The binder in this study covered a patch of helices and loops on a DUF2470 domain-containing protein from Coriobacteriia, a surface where charged and polar side chains mingle with a few greasy ones. All structures and binding changes described here were computed by a model, not measured.

Target sequence: MTNERKRRGTMDRETSNAAAPDAVEAVVKRLNANHANTLALCAVLSVCEARMPYREAEALIDARPELRLSTQNAHALVRIMIDCGGVEAVEVSEPDCAPDAQPEDMPVGYTVETTAAGRAALERFEPTRRFAETLRDEPAGYAHVYAAVLALCAENGGATKTAIERALSGDEALSAPKQVYPSHFISKLETVGGLAWDGSWKTTEPGRQMLAMVG

The starting design was a helical minibinder of 93 residues: SRRRRIRELEEEVEELFEEAGEALYENRRIMREKFADFGDEEAEFLQEFERIKKALNAARDDGSEEAYRRIRRELRRLLRRLRRLRRRMLREI

Folding the sequences together gives this model.
């Protein structure tokens, strides 16, 4: 009779900063499931990079301009990232109950933190990286147009599409070698997170970093 | 039951809003690629989407069945308009 050795499965739980590729792809897939929500979900991952109470995270996420055109509120966006493995939730007892609080007055809270898979997925959507890729894939003459749009939308509480069109009127980059419209630049900047709609087009904090890249 | 009917209505509205968000995003991508000027129409769709989102957030907090029915009608109308715009833009390619 032969002794059958058990398959080795006794690895220690050393889940340091390395993320499994399948876990990263699950988060990336969810980030792209409805493109209206991609930037808002990235904001969830960014806010939660340091562990914090859920209520604090919700308030910070809810204030982000990326949420204006998303289809979900901050609570739903956090749930989405928990469900796909981008954010970890850990239950805790509420520490600040009044001394005379009854057991039914002690709600269960939780903390949230972006996982290693969430961090790796977020790096694929890093705004300045995506903007650099856009610049590389487009004519060099577009860089100053992006700078003009970002600068205009950083001032005076933002800019309307009409104001952007007027500011770009007559710029030779828009007509040579091919016709391109101001909406091209607005859409590209929104896609990479440089502009956000909030009653007007407004340059975001990443957008200010992009302006420094091209200004 | 009534509770099931209300929950189904809520789920339908959420699905319609997801569809409207994706449709609005895709229309704006086509504008980026093809461009004819759809200027005022874009602004109108962005403002309408934001208005509906505010109404839906309030309904999520409030839970009113009547609010959800009203939002459903608005989303169905918005989706028809977004799809018509998309067809128009694709013909101009």
């Amino acid at each position: 009779m032969t002794n059958e050795r058990k398959r080795r499965g006794t690895m220690d739980r050393e889940t340091s900063n390395a993320a499994a590729p399948d876990a990263v792809e699950a988060v990336v897939k969810r980030l792209n499931a409805n493109h209206a929500n991609t930037l808002a979900l990235c904001a969830v991952l960014s806010v939660c990079e340091a562990r914090m109470p859920y209520r604090e995270a919700e308030a910070l996420i809810d204030a982000r301009p990326e949420l204006r055109l998303s289809t979900q509120n901050a609570h739903a966006l956090v749930r989405i990232m928990i469900d796909c493995g981008g954010v970890e939730a850990v239950e805790v007892s509420e520490p600040d109950c009044a001394p005379d609080a009854q057991p039914e007055d002690m709600p269960v809270g939780y903390t949230v933190e972006t996982t290693a898979a969430g961090r790796a997925a977020l790096e694929r959507f890093e705004p300045t990286r995506r903007f650099a890729e856009t610049l590389r894939d487009e004519p060099a003459g577009y860089a100053h147009v992006y700078a003009a749009v970002l600068a205009l939308c950083a001032e005076n509480g933002g800019a309307t599409k009409t104001a952007i069109e007027r500011a770009l009127s007559g710029d030779e980059a828009l007509s040579a070698p091919k016709q391109v419209y101001p909406s091209h630049f607005i859409s590209k900047l929104e896609t990479v997170g440089g502009l956000a709609w909030d009653g007007s087009w407004k340059t975001t904090e990443p957008g200010r970093q992009m302006l420094a890249m091209v200004g | 039951s009534r509770r099931r009917r209300i929950r189904e209505l809520e789920e339908e509205v959420e699905e319609l809003f997801e569809e409207a968000g994706e449709a609005l995003y895709e229309n704006r991508r086509i504008m980026r690629e093809k461009f004819a000027d759809f200027g005022d129409e874009e602004a109108e769709f962005l403002q309408e989407f934001e208005r509906i989102k505010k109404a839906l957030n309030a309904a999520r907090d409030d839970g009113s069945e009547e609010a959800y029915r009203r939002i459903r009608r608005e989303l169905r109308r918005l989706l028809r308009r977004l799809r018509r715009l998309r067809r128009r833009m694709l013909r101009e390619i």

Each variant was built on the best design so far, the working design, and compared with it. All swaps were in the binder.

## E18M + F35M

The predicted effect of E18M + F35M was negative. In the binder's first helix, E18 had hydrogen-bonded to the target's N34, T71 and Q72, while F35 had rested against target Y181. Methionine offers neither a carboxylate nor an aromatic ring, so either loss could have mattered.

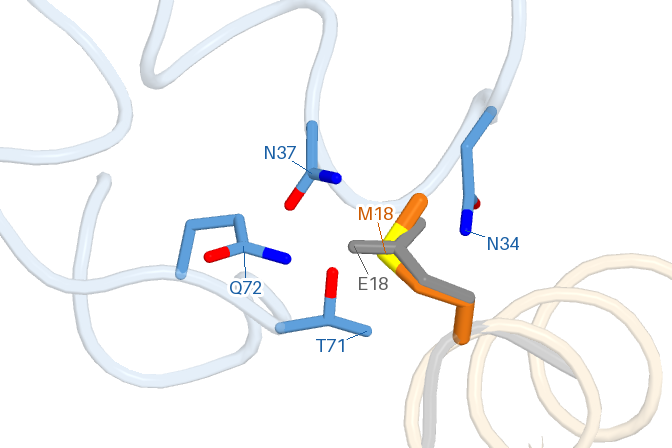
E18M overlaid on the earlier pose, with the old side chain gray, the new one orange, and target N34, N37, T71 and Q72 blue. Each close-up shows one of several predicted models, with close polar atoms joined by dashes; a bond that most other predictions lack is treated as absent in the text.

## E42L + N57L

E42L + N57L was expected to give a much weaker binder. In the second helix, E42 had formed a salt bridge with target K161, which leucine cannot make, and N57 had grazed target N73. The variant could not be placed reliably, leaving its new contacts unknown.

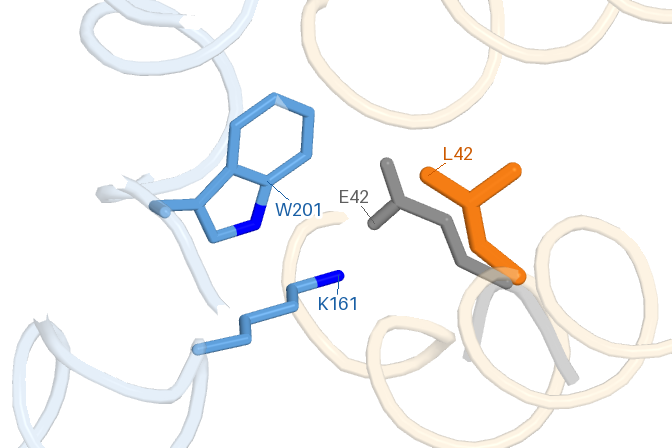
E42L overlaid on the earlier pose, beside target K161 and W201.

## E18Y

E18Y was predicted to weaken binding. No dependable structure emerged, but a bulky ring probably could not reproduce glutamate's hydrogen bonds to the target's N34, T71 and Q72.

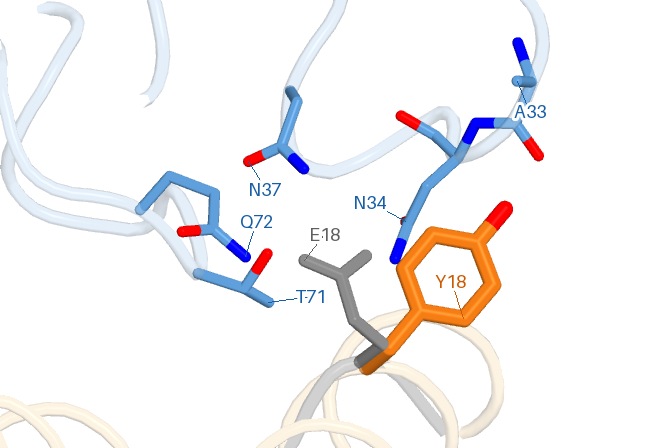
E18Y superimposed on the earlier pose, near target N34, T71 and Q72.

## N57I

N57I had a strongly negative predicted effect. Asparagine's faint contact with target N73 hardly explains so large a drop, and the variant's placement was uncertain. The position may need a polar side chain, which would also fit the result with N57L.

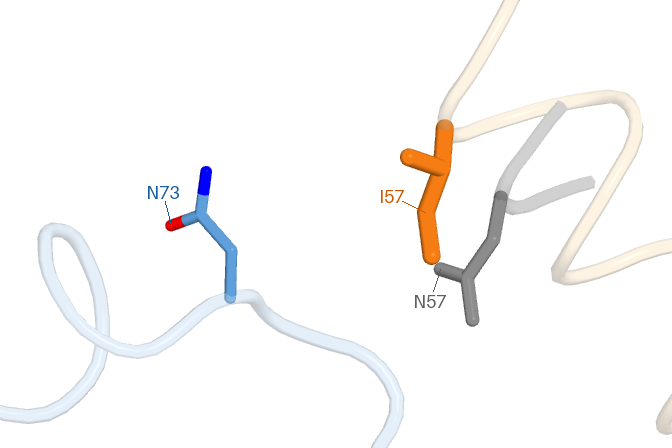
N57I next to target N73.

## D37L

With D37L, the design was expected to be a weaker binder. This loop aspartate had sat near the target's E165, so removing its charge might have eased a repulsion. The old contacts do not explain the result, and the new ones could not be established.

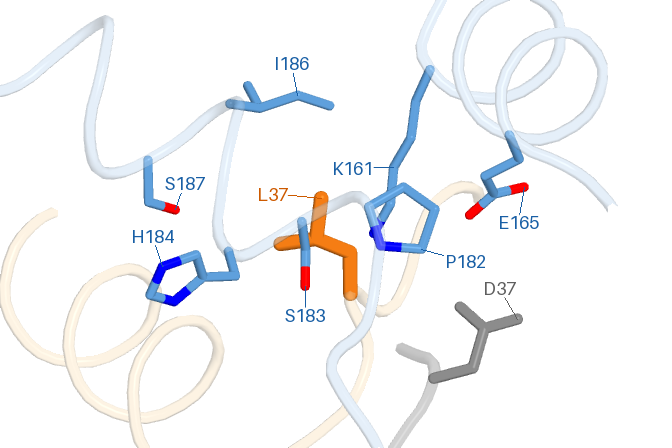
D37L laid onto the earlier pose, with target residues including K161, E165 and S183.

## G21A + Y25V

G21A + Y25V was predicted to weaken binding greatly. In the first helix, G21 had skimmed the target's N34, A36 and T71, and Y25 had leaned on target H35. The modelled complex was unreliable, but alanine may have crowded a close approach, or valine may have fallen short of the histidine.

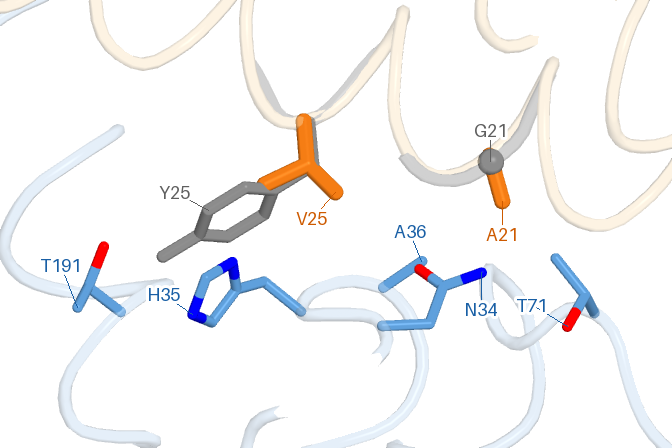
G21A and Y25V overlaid on the earlier pose, near target N34, H35, A36 and T71.

## E18R + R28A

For E18R + R28A, the predicted effect was negative. One swap reversed the charge facing target N34, T71 and Q72, and the other removed the first helix's salt bridge to target E190. Neither could be singled out, although all three variants replacing E18 had now lost ground.

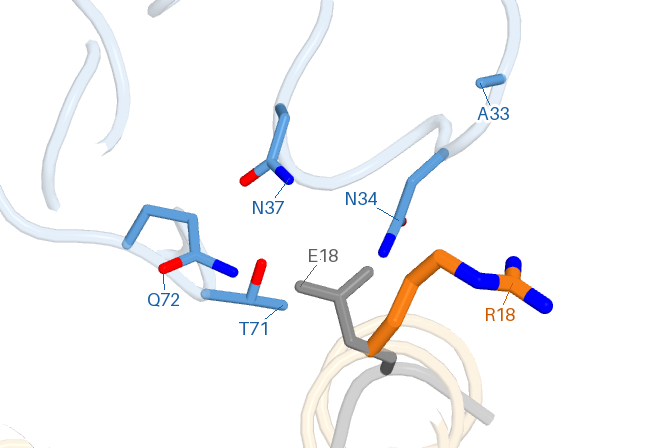
E18R with target A33, N34, N37, T71 and Q72.

## G21M

G21M was expected to make a far weaker binder, and gave no trustworthy pose. Glycine lets a helix lie very close to its partner. Together with the G21A variant, this suggested little room for a side chain near target A36 and T71.

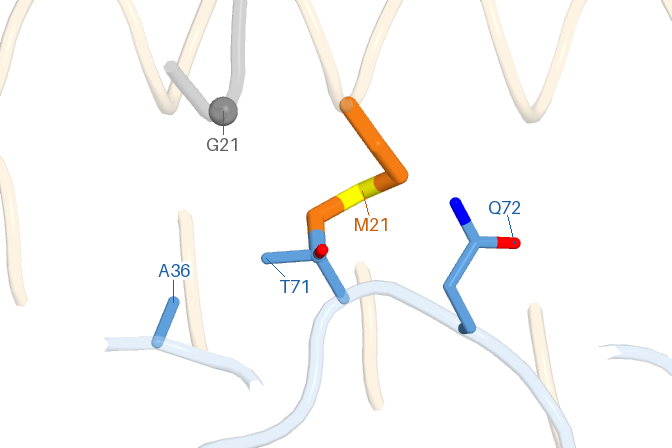
G21M beside target A36, T71 and Q72.

## F17Q + R60Y

F17Q + R60Y was predicted to strengthen binding greatly, and became the working design. In the first helix, F17 had simply rested on target T71. Glutamine, whose amide both donates and accepts hydrogen bonds, lay against target T71 and Q72 and bonded to T71 and N73. In the second helix, R60's hydrogen bond to the target's T71 backbone gave way to tyrosine packing against target N73 and H75.

The binder also shifted. Its E14 reached target Q72 and A76, and its E18 traded side-chain hydrogen bonds for a salt bridge with target R30. The pair seemed to suit this polar loop better, though neither swap was tested alone.

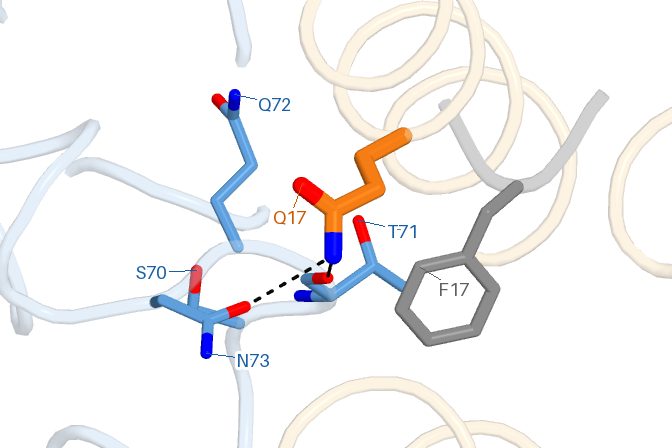
F17Q with target S70, T71, Q72 and N73.

## R28L + D37E

The predicted effect of R28L + D37E was strongly negative. Leucine gave up R28's salt bridge to target E190 and only brushed target L69, while binder position 37 had no lasting contact before or after. The binder moved, losing backbone hydrogen bonds from E14 and Q17 to the target's Q72 and T71.

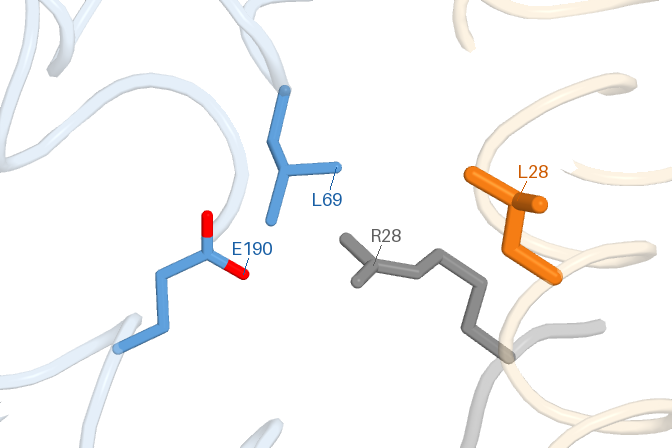
R28L with target L69 and E190.

## D37E

D37E alone was predicted to weaken binding sharply, so the previous drop need not have come from R28L. Neither acid held a steady target contact, yet the binder shifted and lost the same backbone bonds. Local contacts do not explain this. Aspartate may help shape the binder's loop, which would fit D37L too.

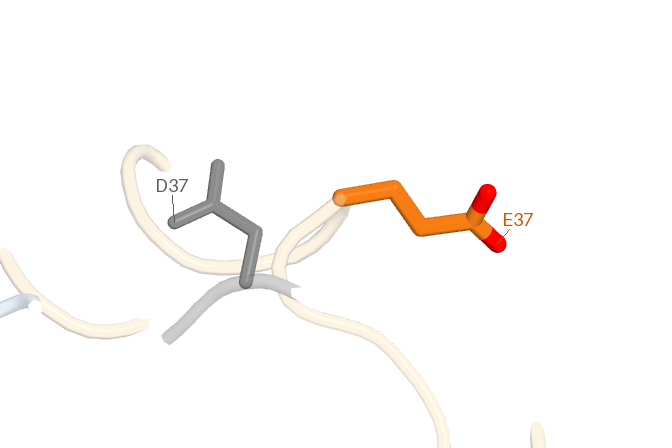
D37E with the old binder laid onto the new pose and no target residue near enough to draw.

## R32A

R32A had a positive predicted effect and was carried forward. In the working design, this first-helix arginine had made only glancing contact with target S183. Alanine nestled against that serine, and its backbone hydrogen-bonded to target S183 and H184. Trimming the long side chain probably let the helix settle closer.

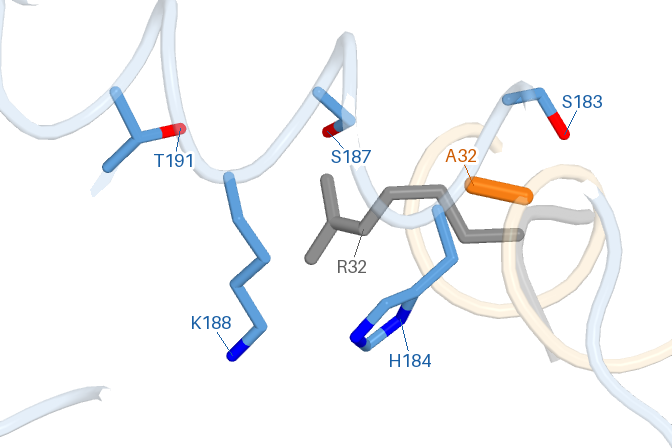
R32A among target S183, H184, S187, K188 and T191.

## E14K + E22A

A much weaker binder was expected from E14K + E22A. In the first helix, E14 had touched target Q72 and A76 and formed a salt bridge with target R79. Lysine kept none of these contacts, plausibly because the arginine repelled it. Binder E22 had lain against target N34, whereas alanine scarcely reached target T71. The pose shifted, and either swap could have contributed.

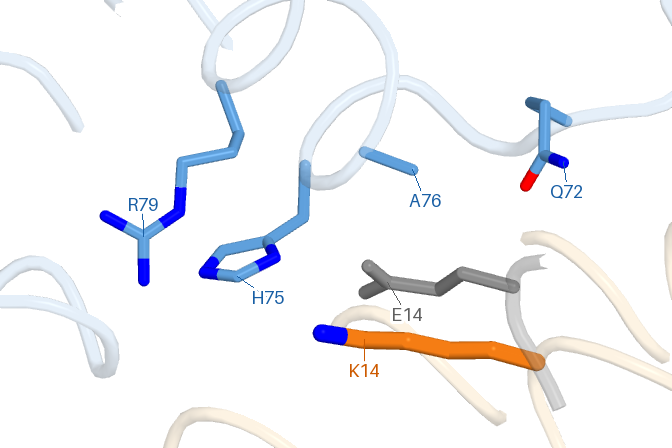
E14K near target Q72, H75, A76 and R79.

## L56Q

L56Q left predicted binding essentially unchanged and was not kept. Leucine and glutamine both pressed against target N73 from the second helix, suggesting some tolerance here. Three neighbouring contacts with that asparagine disappeared, while binder L46 gained one with target R68.

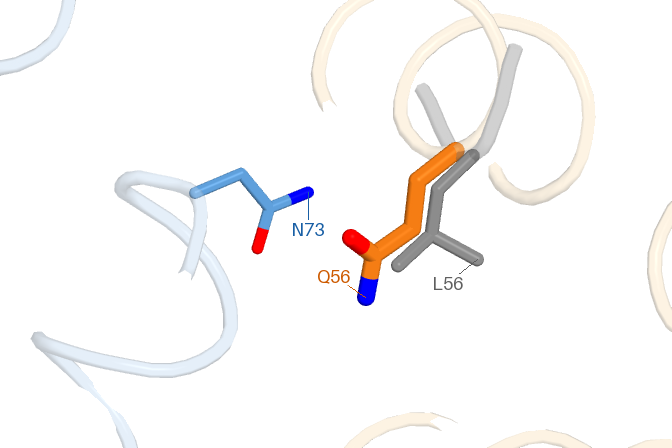
L56Q beside target N73.

## A36G + A43E

A36G + A43E was expected to yield a stronger binder, and both swaps were kept. In the second helix, A43 had lacked a steady partner, but glutamate formed a salt bridge with target R68. In the loop, glycine exchanged alanine's packing on target Y181 for light contacts around it.

Binder D37 gained a salt bridge to target K161, and binder E33 hydrogen-bonded to target H184 as A32 lost its bond there. Added loop flexibility, the new charge pairs or both may explain the gain.

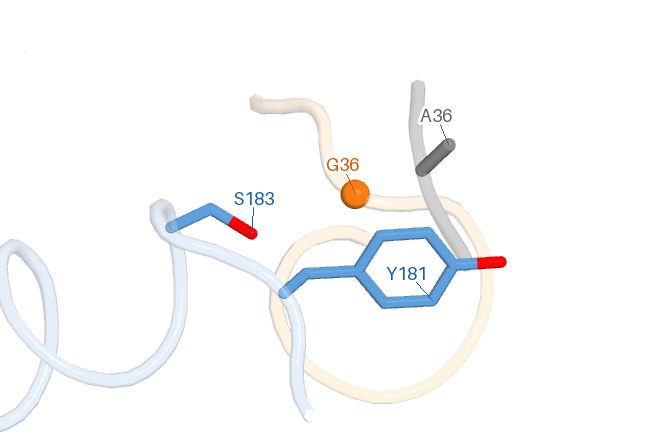
A36G with target Y181 and S183.

## What the target wants

The best design carried F17Q + R32A + A36G + A43E + R60Y. It had a confidently modelled interface and was predicted to bind far more strongly than the start.

Final sequence: SRRRRIRELEEEVEELQEEAGEALYENRRIMAEKFGDFGDEEEEFLQEFERIKKALNAAYDDGSEEAYRRIRRELRRLLRRLRRLRRRMLREI

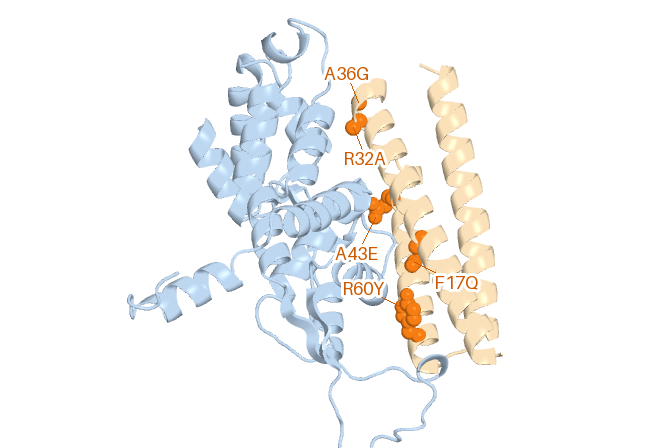
The final complex, with the target pale blue, the binder pale orange and the changed side chains as orange spheres.

The predictions favor a binder that grips the target's loop from L69 to N73 with two helices. That means hydrogen-bonding side chains at binder positions 17, 53 and 57, glycine at 21, and packing from L46, F49 and Y60, although Q17 and Y60 were only tested together. Near target S183, they favor small residues at binder position 32 and possibly 36.

Around that core, they favor acids facing the target's positive charges: binder E14 with target R79, E18 with R30, D37 with K161, and E43 with R68. They argue against bulk at binder position 21, greasy side chains at 57, and replacing E18 or D37, even when the change is as mild as D37E. Reversing E14's charge or shrinking Y25 also looks risky, though that evidence comes only from paired swaps.